Designing an antibody against a KANL3/Tex30 alpha/beta hydrolase-like domain-containing protein

This site mixes arginines, acidic residues and loop backbone with a few hydrophobic side chains. A binder must compete with water for the polar groups while fitting the surface between them. All structures and effects on binding described here are computed estimates that no experiment has tested.

Target: MLAAGEAGLVDGLLLLSYPLHPPGRPSELRTAHLPKLTAPTVFAHGSRDPFGSLEEIEAARTLIAAPTSLVAVRGAGHDLFRVPRRAGADVAAEIVAAFLGLVG

Starting antibody Fv: VH: QVQLVQSGAEVRKPGASVTVSCKTSGYNFTKHNIVWVRQAPGQGLEWMGVIDISINQKYFAQKFKGRVTLTRDTSTSTVFMELSSLRSDDTAIYYCARELGYDDNGRYVEAIDFWGQGTLVTVSS VL: DIVMTQSPLSLPVTPGEAASISCRSSQSLLDDDGNAYLDWYLQKPGQSPQLLIYLASKRFTGVPHRFSGSGSGTEFTLKISRVEAEDVGVYYCMQSFDDPTFGQGTKVEIK

Predicted starting complex, target first:
Amino acid sequence: MLAAGEAGLVDGLLLLSYPLHPPGRPSELRTAHLPKLTAPTVFAHGSRDPFGSLEEIEAARTLIAAPTSLVAVRGAGHDLFRVPRRAGADVAAEIVAAFLGLVG
Amino acid sequence: QVQLVQSGAEVRKPGASVTVSCKTSGYNFTKHNIVWVRQAPGQGLEWMGVIDISINQKYFAQKFKGRVTLTRDTSTSTVFMELSSLRSDDTAIYYCARELGYDDNGRYVEAIDFWGQGTLVTVSS
Amino acid sequence: DIVMTQSPLSLPVTPGEAASISCRSSQSLLDDDGNAYLDWYLQKPGQSPQLLIYLASKRFTGVPHRFSGSGSGTEFTLKISRVEAEDVGVYYCMQSFDDPTFGQGTKVEIK
């Protein structure tokens, strides 16, 4: 939950591998603070992340009143940067591009 | 029943571009990604790329980066694949196909469960 | 890219006999949870490919039980317990652990 702190001091938020629910417990959603977010927010999330599916993250990001987007990282689990090397170094570049596109 | 119906055969000269359409039906279009796979005459299968329909995100095999464009039209449940700078060795049957998607454990499975009928693209001078 | 190597490339069979096709990957296809991202497809003559097995061993809906998949890590096997005439065609493995790649295919034919 890297970007949740100091939200009032940044032009936007980047949420890496947001832990939406415990593995195997999809009904135990951790969404209470999402409606409080007022900055443009980018989610970066692995397609194999057991803490939330891409579908569940899509639904959760609708709770944020500010503009949002989702960068899916194909093949990544919860550790977003320990991926099979699909397009390798491009994961970070994709995330940065989405963030700059949203806040700019 | 799940169905993917592709546009008809195309003939092009080297250097041109071609677009193949893939109209889907029988399932929720946004719940499954669409992959493209080609098969040159007498050859095996070659994975080209995929579009995530819901978020409009694309991934390509390294060989095709820069030459393939994938787009979708959610109002018609249709995906489009454009291949540019065609060469004679791009002559192949091009398939659109659907990824299986999320399994019962919440993990996204990239197995290809339903395939279109294929579109022959012939590139000749 | 992960290289997928199939053997044999050609497999003549007599109906009613068992058949076995191997697929080897140049690196492990296992994720941290033990899932192997290996699928098997059949392309019957003149048809589009069809999914048989996914995640190494899971049979896709409607696929006859004579088809079974096994293996883990880098070595995988598709078995057909009793080959039928309708099983002729080219069998492909595909990995989706990384950027997806297919094996070169195994042509199964009667005789």

Numbering is sequential along each chain. Antibody residues are marked heavy or light, and all others belong to the target. Each mutant is made from, and compared with, the best design so far, called the parent sequence.

1. Q: Heavy Val50 touches Arg74, light Tyr37 touches Arg48, and light Asp98 touches Pro84 and Arg85. What follows from heavy valine 50 to leucine, light tyrosine 37 to asparagine and light aspartate 98 to asparagine? A: The mutant is far inferior by the score. The complex cannot be modelled reliably, so the cause is unclear.

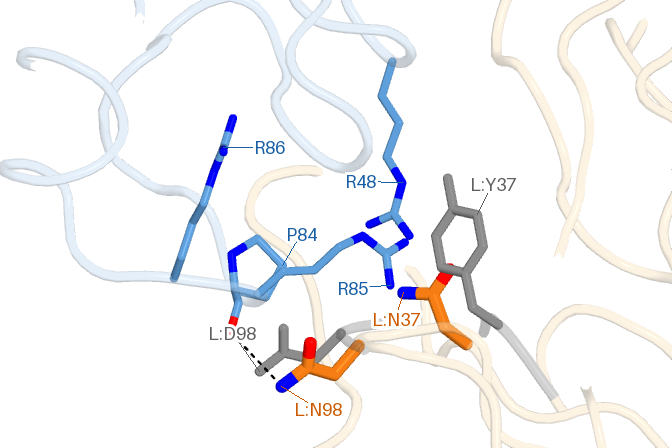
Light Asp98 and Tyr37 to asparagine near Arg48, Pro84 and Arg85, with old side chains gray, new ones orange and target residues blue. Dashes in these pictures mark polar contacts in a single prediction; only those that persist from model to model count as bonds in the text.

2. Q: Heavy Asn105 and heavy Ile112 lack steady contacts, while light Phe97 touches Pro84 and hydrogen-bonds through its backbone to Arg48. What about heavy asparagine 105 to glutamine, heavy isoleucine 112 to phenylalanine and light phenylalanine 97 to tryptophan? A: Superior by the score, this becomes the parent sequence. Light Trp97 keeps both contacts, heavy Gln105 grazes Pro23 and Gly24, and heavy Phe112 makes no lasting contact. The antibody shifts, gaining contacts with Leu54 and Glu55 and losing some with Ala72 and Arg74. No single mutation can take the credit.

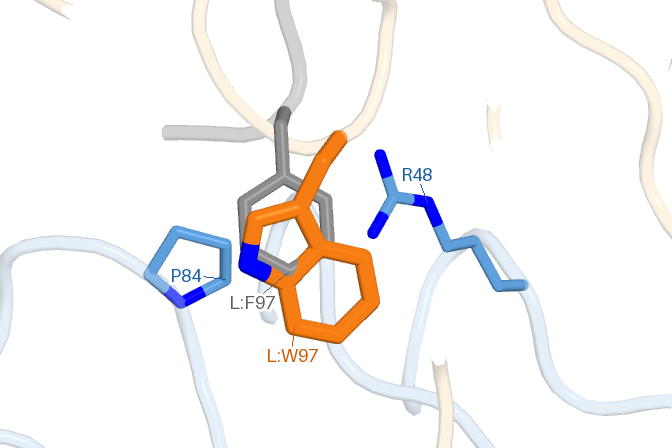
Light Phe97 to tryptophan, with Arg48 and Pro84.

3. Q: Heavy Val50 now only brushes Arg74, and heavy Tyr108 and light Tyr37 lie against Arg48. How do heavy valine 50 to glutamate, heavy tyrosine 108 to asparagine and light tyrosine 37 to aspartate fare? A: By the score, the mutant is inferior. The new acids pair with Arg74 and Arg48, and heavy Asn108 bonds to the Ser47 backbone. However, light Trp97 loses its bond to Arg48 and heavy Thr30 its bond to Glu55. The salt bridges may not repay such losses.

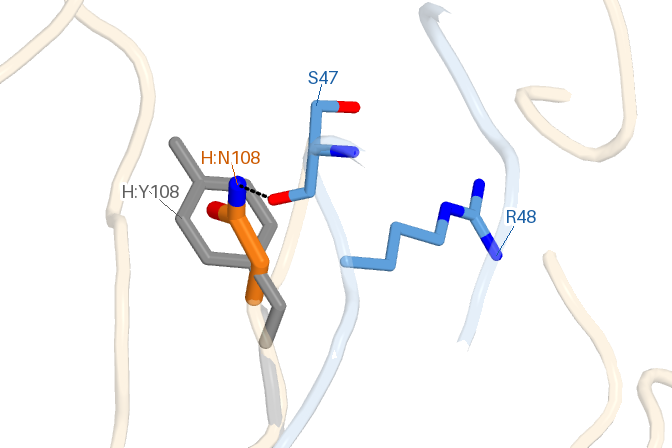
Heavy Tyr108 to asparagine, with Ser47 and Arg48.

4. Q: Light Asp99 forms salt bridges with Arg74 and Arg85. What does light aspartate 99 to glutamate do? A: The result is far inferior by the score. Both bridges go, and heavy Tyr102 leaves Asp49, although heavy Glu99 and heavy Glu110 pair with Arg74. The charge is unchanged, so the extra methylene probably misplaces the carboxylate.

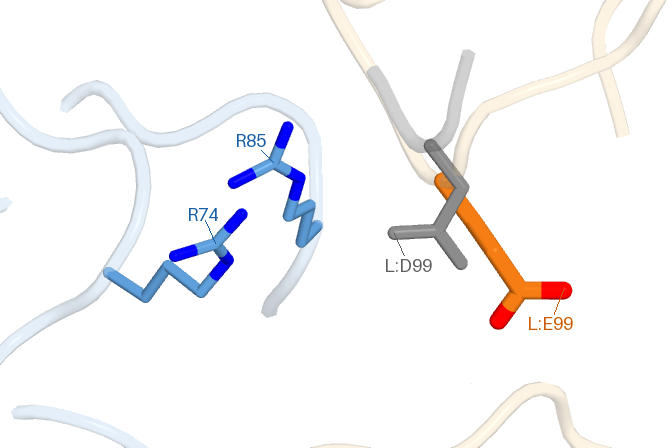
Light Asp99 to glutamate, with Arg74 and Arg85.

5. Q: Heavy Thr30 bonds to Glu55, heavy Tyr102 bonds to the Ser47 and Asp49 backbone, and light Asp98 pairs with Arg85. What comes of heavy threonine 30 to lysine, heavy tyrosine 102 to glutamate and light aspartate 98 to tryptophan? A: The combination is inferior by the score. Heavy Lys30 hardly reaches Glu55, and light Trp98 rests on Arg74, Pro84 and Arg85 without a salt bridge. Heavy Glu102 loses the backbone bonds and approaches Glu56, which likely repels it.

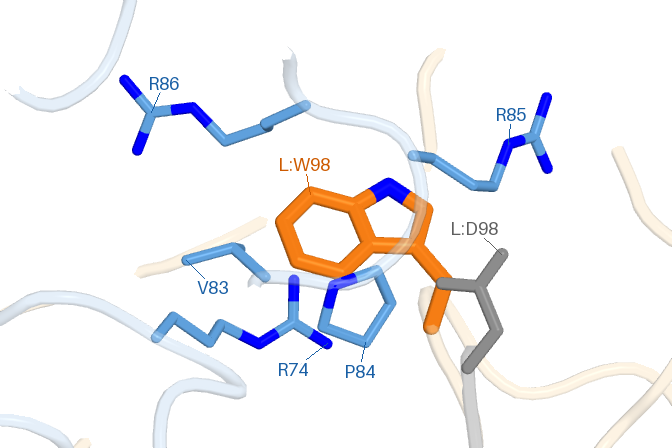
Light Asp98 to tryptophan, with Arg74, Pro84 and Arg85.

6. Q: Heavy Thr30 bonds to Glu55, and heavy Tyr108 leans on Arg48. What about heavy threonine 30 to leucine with heavy tyrosine 108 to asparagine? A: This pair is superior by the score and joins the parent sequence. Heavy Leu30 only skims Glu55. Heavy Asn108 keeps the Arg48 contact and adds a hydrogen bond to the Ser47 backbone, a plausible source of the gain.

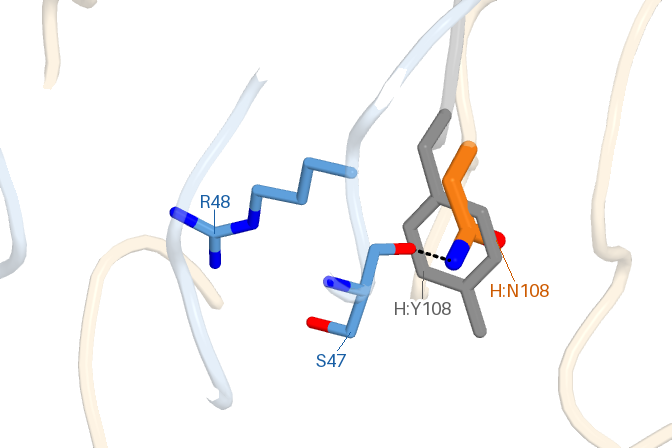
Heavy Tyr108 to asparagine, beside Ser47 and Arg48.

7. Q: Heavy Glu110 pairs with Arg48, light Asp32 pairs with Arg82, and light Tyr37 touches Arg48. What follows from heavy glutamate 110 to glutamine, light aspartate 32 to glutamine and light tyrosine 37 to methionine? A: The mutant is inferior by the score. Heavy Gln110 hydrogen-bonds to Arg48, light Gln32 bonds to the His78 and Asp79 backbone, and light Met37 scarcely meets Arg48. Neutral bonds may be poor substitutes for these salt bridges.

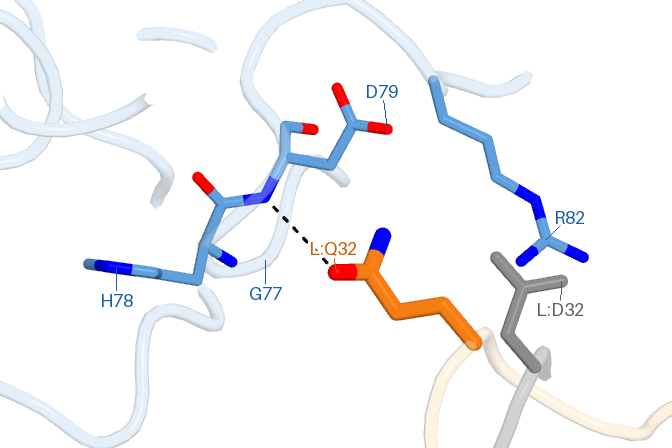
Light Asp32 to glutamine, with Gly77, His78, Asp79 and Arg82.

8. Q: Heavy Asn108 touches Arg48 and bonds to the Ser47 backbone. What does heavy asparagine 108 to tyrosine do alone? A: By the score, the reversion is far inferior. The ring touches Arg48, but the backbone bond disappears. This isolates the value of asparagine and suggests that its amide drives the gain in mutant 6.

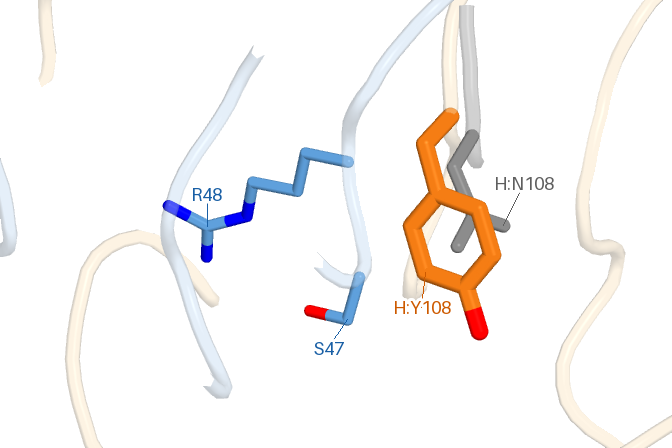
Heavy Asn108 to tyrosine, with Ser47 and Arg48.

9. Q: Light Trp97 lies against Arg48 and Pro84, and its backbone bonds to Arg48. How does light tryptophan 97 to serine fare? A: It is far inferior by the score, and no dependable binding geometry emerges. Serine has the same backbone groups, so the missing ring is the likely cause.

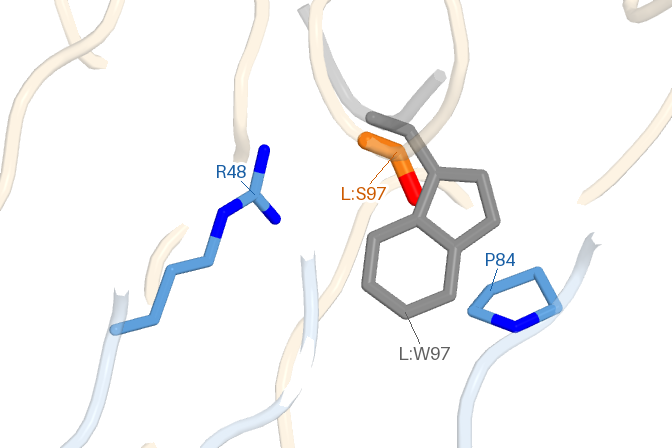
Light Trp97 to serine, with Arg48 and Pro84.

10. Q: Heavy Asp52 just grazes Leu54. What comes of heavy aspartate 52 to tyrosine? A: The mutant is superior by the score and becomes the parent sequence. The ring reaches Ser47, Leu54 and Arg74. It probably fills spare room, offering leucine a better neighbour than a carboxylate.

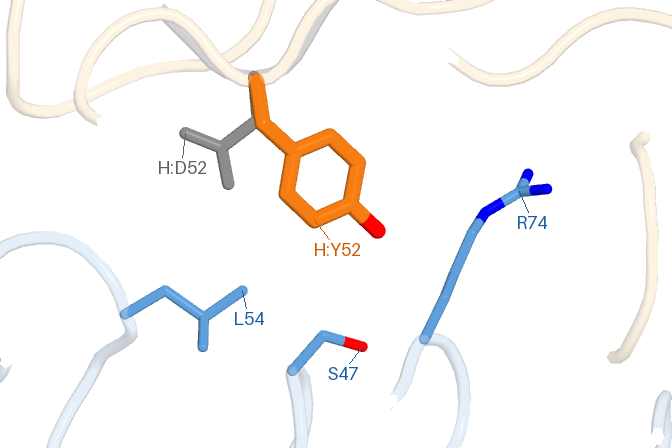
Heavy Asp52 to tyrosine, with Ser47, Leu54 and Arg74.

11. Q: Heavy Ile55 touches Leu54 and Glu58, heavy Tyr59 touches Arg74, and heavy Tyr102 bonds to the Ser47 and Asp49 backbone. What about heavy isoleucine 55 to leucine, heavy tyrosine 59 to histidine and heavy tyrosine 102 to glycine? A: Together they are far inferior by the score, leaving the antibody's placement uncertain. Deleting the heavy Tyr102 side chain is a suspect, but is not tested alone.

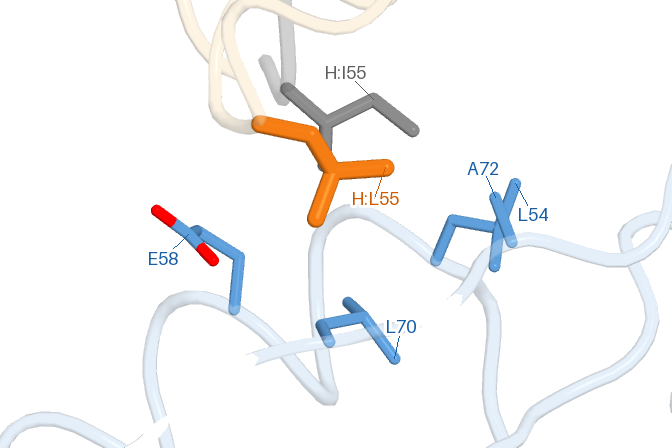
Heavy Ile55 to leucine, with Leu54, Glu58, Leu70 and Ala72.

12. Q: Heavy Tyr52 spans Ser47, Leu54 and Arg74, light Trp97 meets Arg48 and Pro84, and light Asp98 pairs with Arg85. What follows from heavy tyrosine 52 to leucine, light tryptophan 97 to asparagine and light aspartate 98 to methionine? A: This mutant is far inferior by the score. Heavy Leu52 only brushes Leu54, light Asn97 loses Arg48, and light Met98 touches Arg85 without charge pairing. Heavy Lys31 also loses its bridge to Glu55. Removing two rings and a charge likely loosens the fit.

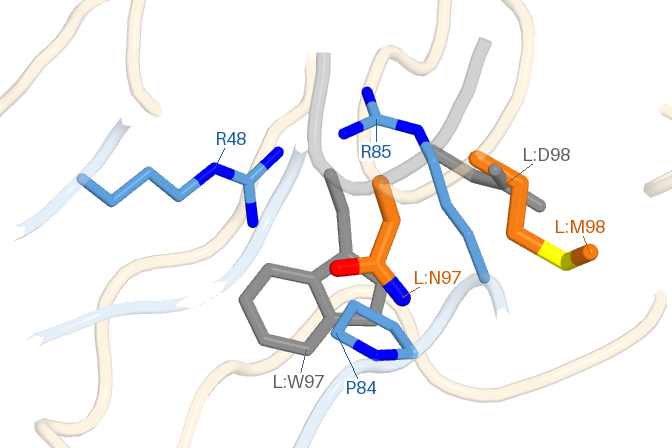
Light Trp97 to asparagine and light Asp98 to methionine, with Arg48, Pro84 and Arg85.

13. Q: Heavy Val50 grazes Arg74, heavy Tyr52 covers Ser47, Leu54 and Arg74, and light Tyr37 touches Arg48. How do heavy valine 50 to aspartate, heavy tyrosine 52 to glutamine and light tyrosine 37 to glutamine fare? A: By the score, they are far inferior. Heavy Asp50 pairs with Arg74, but heavy Gln52 makes only glancing contacts, and both light Gln37 and light Trp97 stop resting on Arg48. The lost packing seems to outweigh the new bridge.

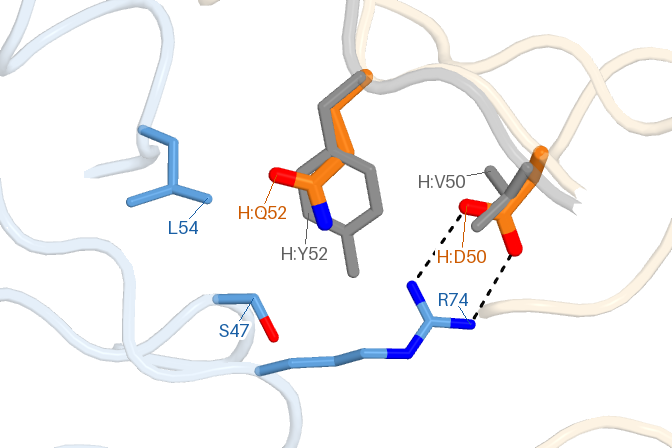
Heavy Tyr52 to glutamine and heavy Val50 to aspartate, with Ser47, Leu54 and Arg74.

14. Q: Heavy Tyr52 and heavy Tyr59 both touch Arg74, and light Tyr37 touches Arg48. What about heavy tyrosine 52 to phenylalanine, heavy tyrosine 59 to threonine and light tyrosine 37 to tryptophan? A: The outcome is far inferior by the score. All three keep their partners, so their own contacts do not explain it. Indirect changes may matter: heavy Ile55 leaves Leu54, and heavy Tyr102 trades its Ser47 and Asp49 bonds for His21, Ser53 and Glu56.

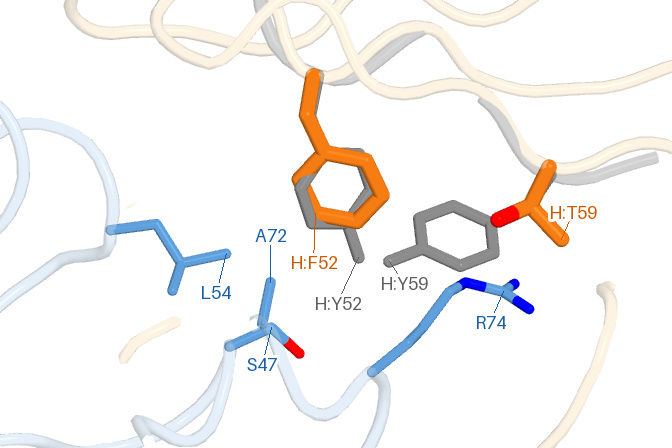
Heavy Tyr52 to phenylalanine and heavy Tyr59 to threonine, with Ser47, Leu54 and Arg74.

15. Q: Heavy Tyr59 touches Arg74, heavy Tyr102 bonds to the Ser47 and Asp49 backbone, and light Asp32 pairs with Arg82. What comes of heavy tyrosine 59 to phenylalanine, heavy tyrosine 102 to phenylalanine and light aspartate 32 to glycine? A: The mutant is inferior by the score. Both rings stay against the target, but heavy Phe102 lacks the backbone bonds and light Gly32 loses Arg82. Either polar loss could be responsible.

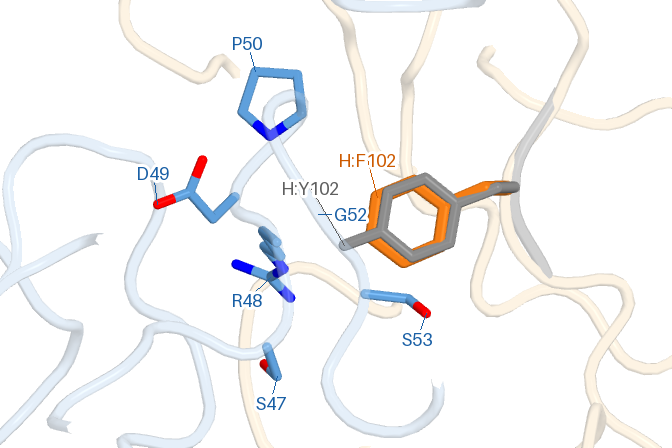
Heavy Tyr102 to phenylalanine, with Ser47, Arg48, Asp49 and Ser53.

16. Q: Heavy Tyr59 touches Arg74, and light Asp98 pairs with Arg85. What follows from heavy tyrosine 59 to glutamine with light aspartate 98 to glutamine? A: The pair is far inferior by the score. Both glutamines touch the same arginines, but the salt bridge is gone and heavy Tyr52 leaves Ser47. Touching an arginine apparently cannot replace a ring or an opposite charge here.

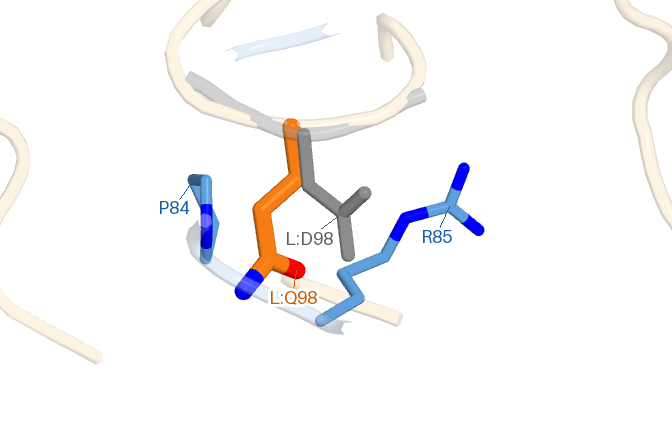
Light Asp98 to glutamine, with Pro84 and Arg85.

The best design is mutant 10, far superior by the score to the start and with a confidently predicted interface. It carries heavy Leu30, Tyr52, Gln105, Asn108 and Phe112, plus light Trp97.

Final sequence: VH: QVQLVQSGAEVRKPGASVTVSCKTSGYNFLKHNIVWVRQAPGQGLEWMGVIYISINQKYFAQKFKGRVTLTRDTSTSTVFMELSSLRSDDTAIYYCARELGYDDQGRNVEAFDFWGQGTLVTVSS VL: DIVMTQSPLSLPVTPGEAASISCRSSQSLLDDDGNAYLDWYLQKPGQSPQLLIYLASKRFTGVPHRFSGSGSGTEFTLKISRVEAEDVGVYYCMQSWDDPTFGQGTKVEIK

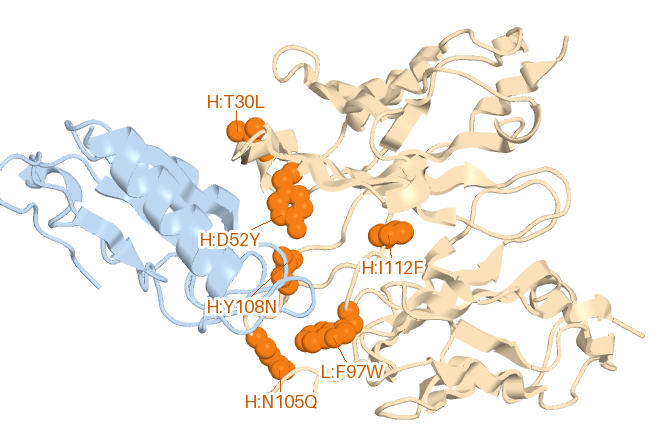
The final complex, target pale blue and antibody pale orange, with side chains that differ from the start as orange spheres.

The predictions favor a binder that meets the target's arginines with both rings and well-placed acids. Single mutations support tyrosine at heavy 52 against Ser47, Leu54 and Arg74, asparagine at heavy 108 for the Ser47 backbone, a large ring at light 97 against Arg48 and Pro84, and the short aspartate at light 99 for Arg74 and Arg85.

Combined mutations suggest, less firmly, keeping heavy Tyr102 for the loop backbone, heavy Tyr59 and light Tyr37 against Arg74 and Arg48, and heavy Glu110, light Asp32 and light Asp98 for Arg48, Arg82 and Arg85. Heavy Lys31 and heavy Ile55 complete the modelled interface at Glu55 and Leu54. The predictions disfavor shrinking the contacting rings, neutralizing paired acids, placing an acid near Glu56, and adding salt bridges at the expense of existing packing.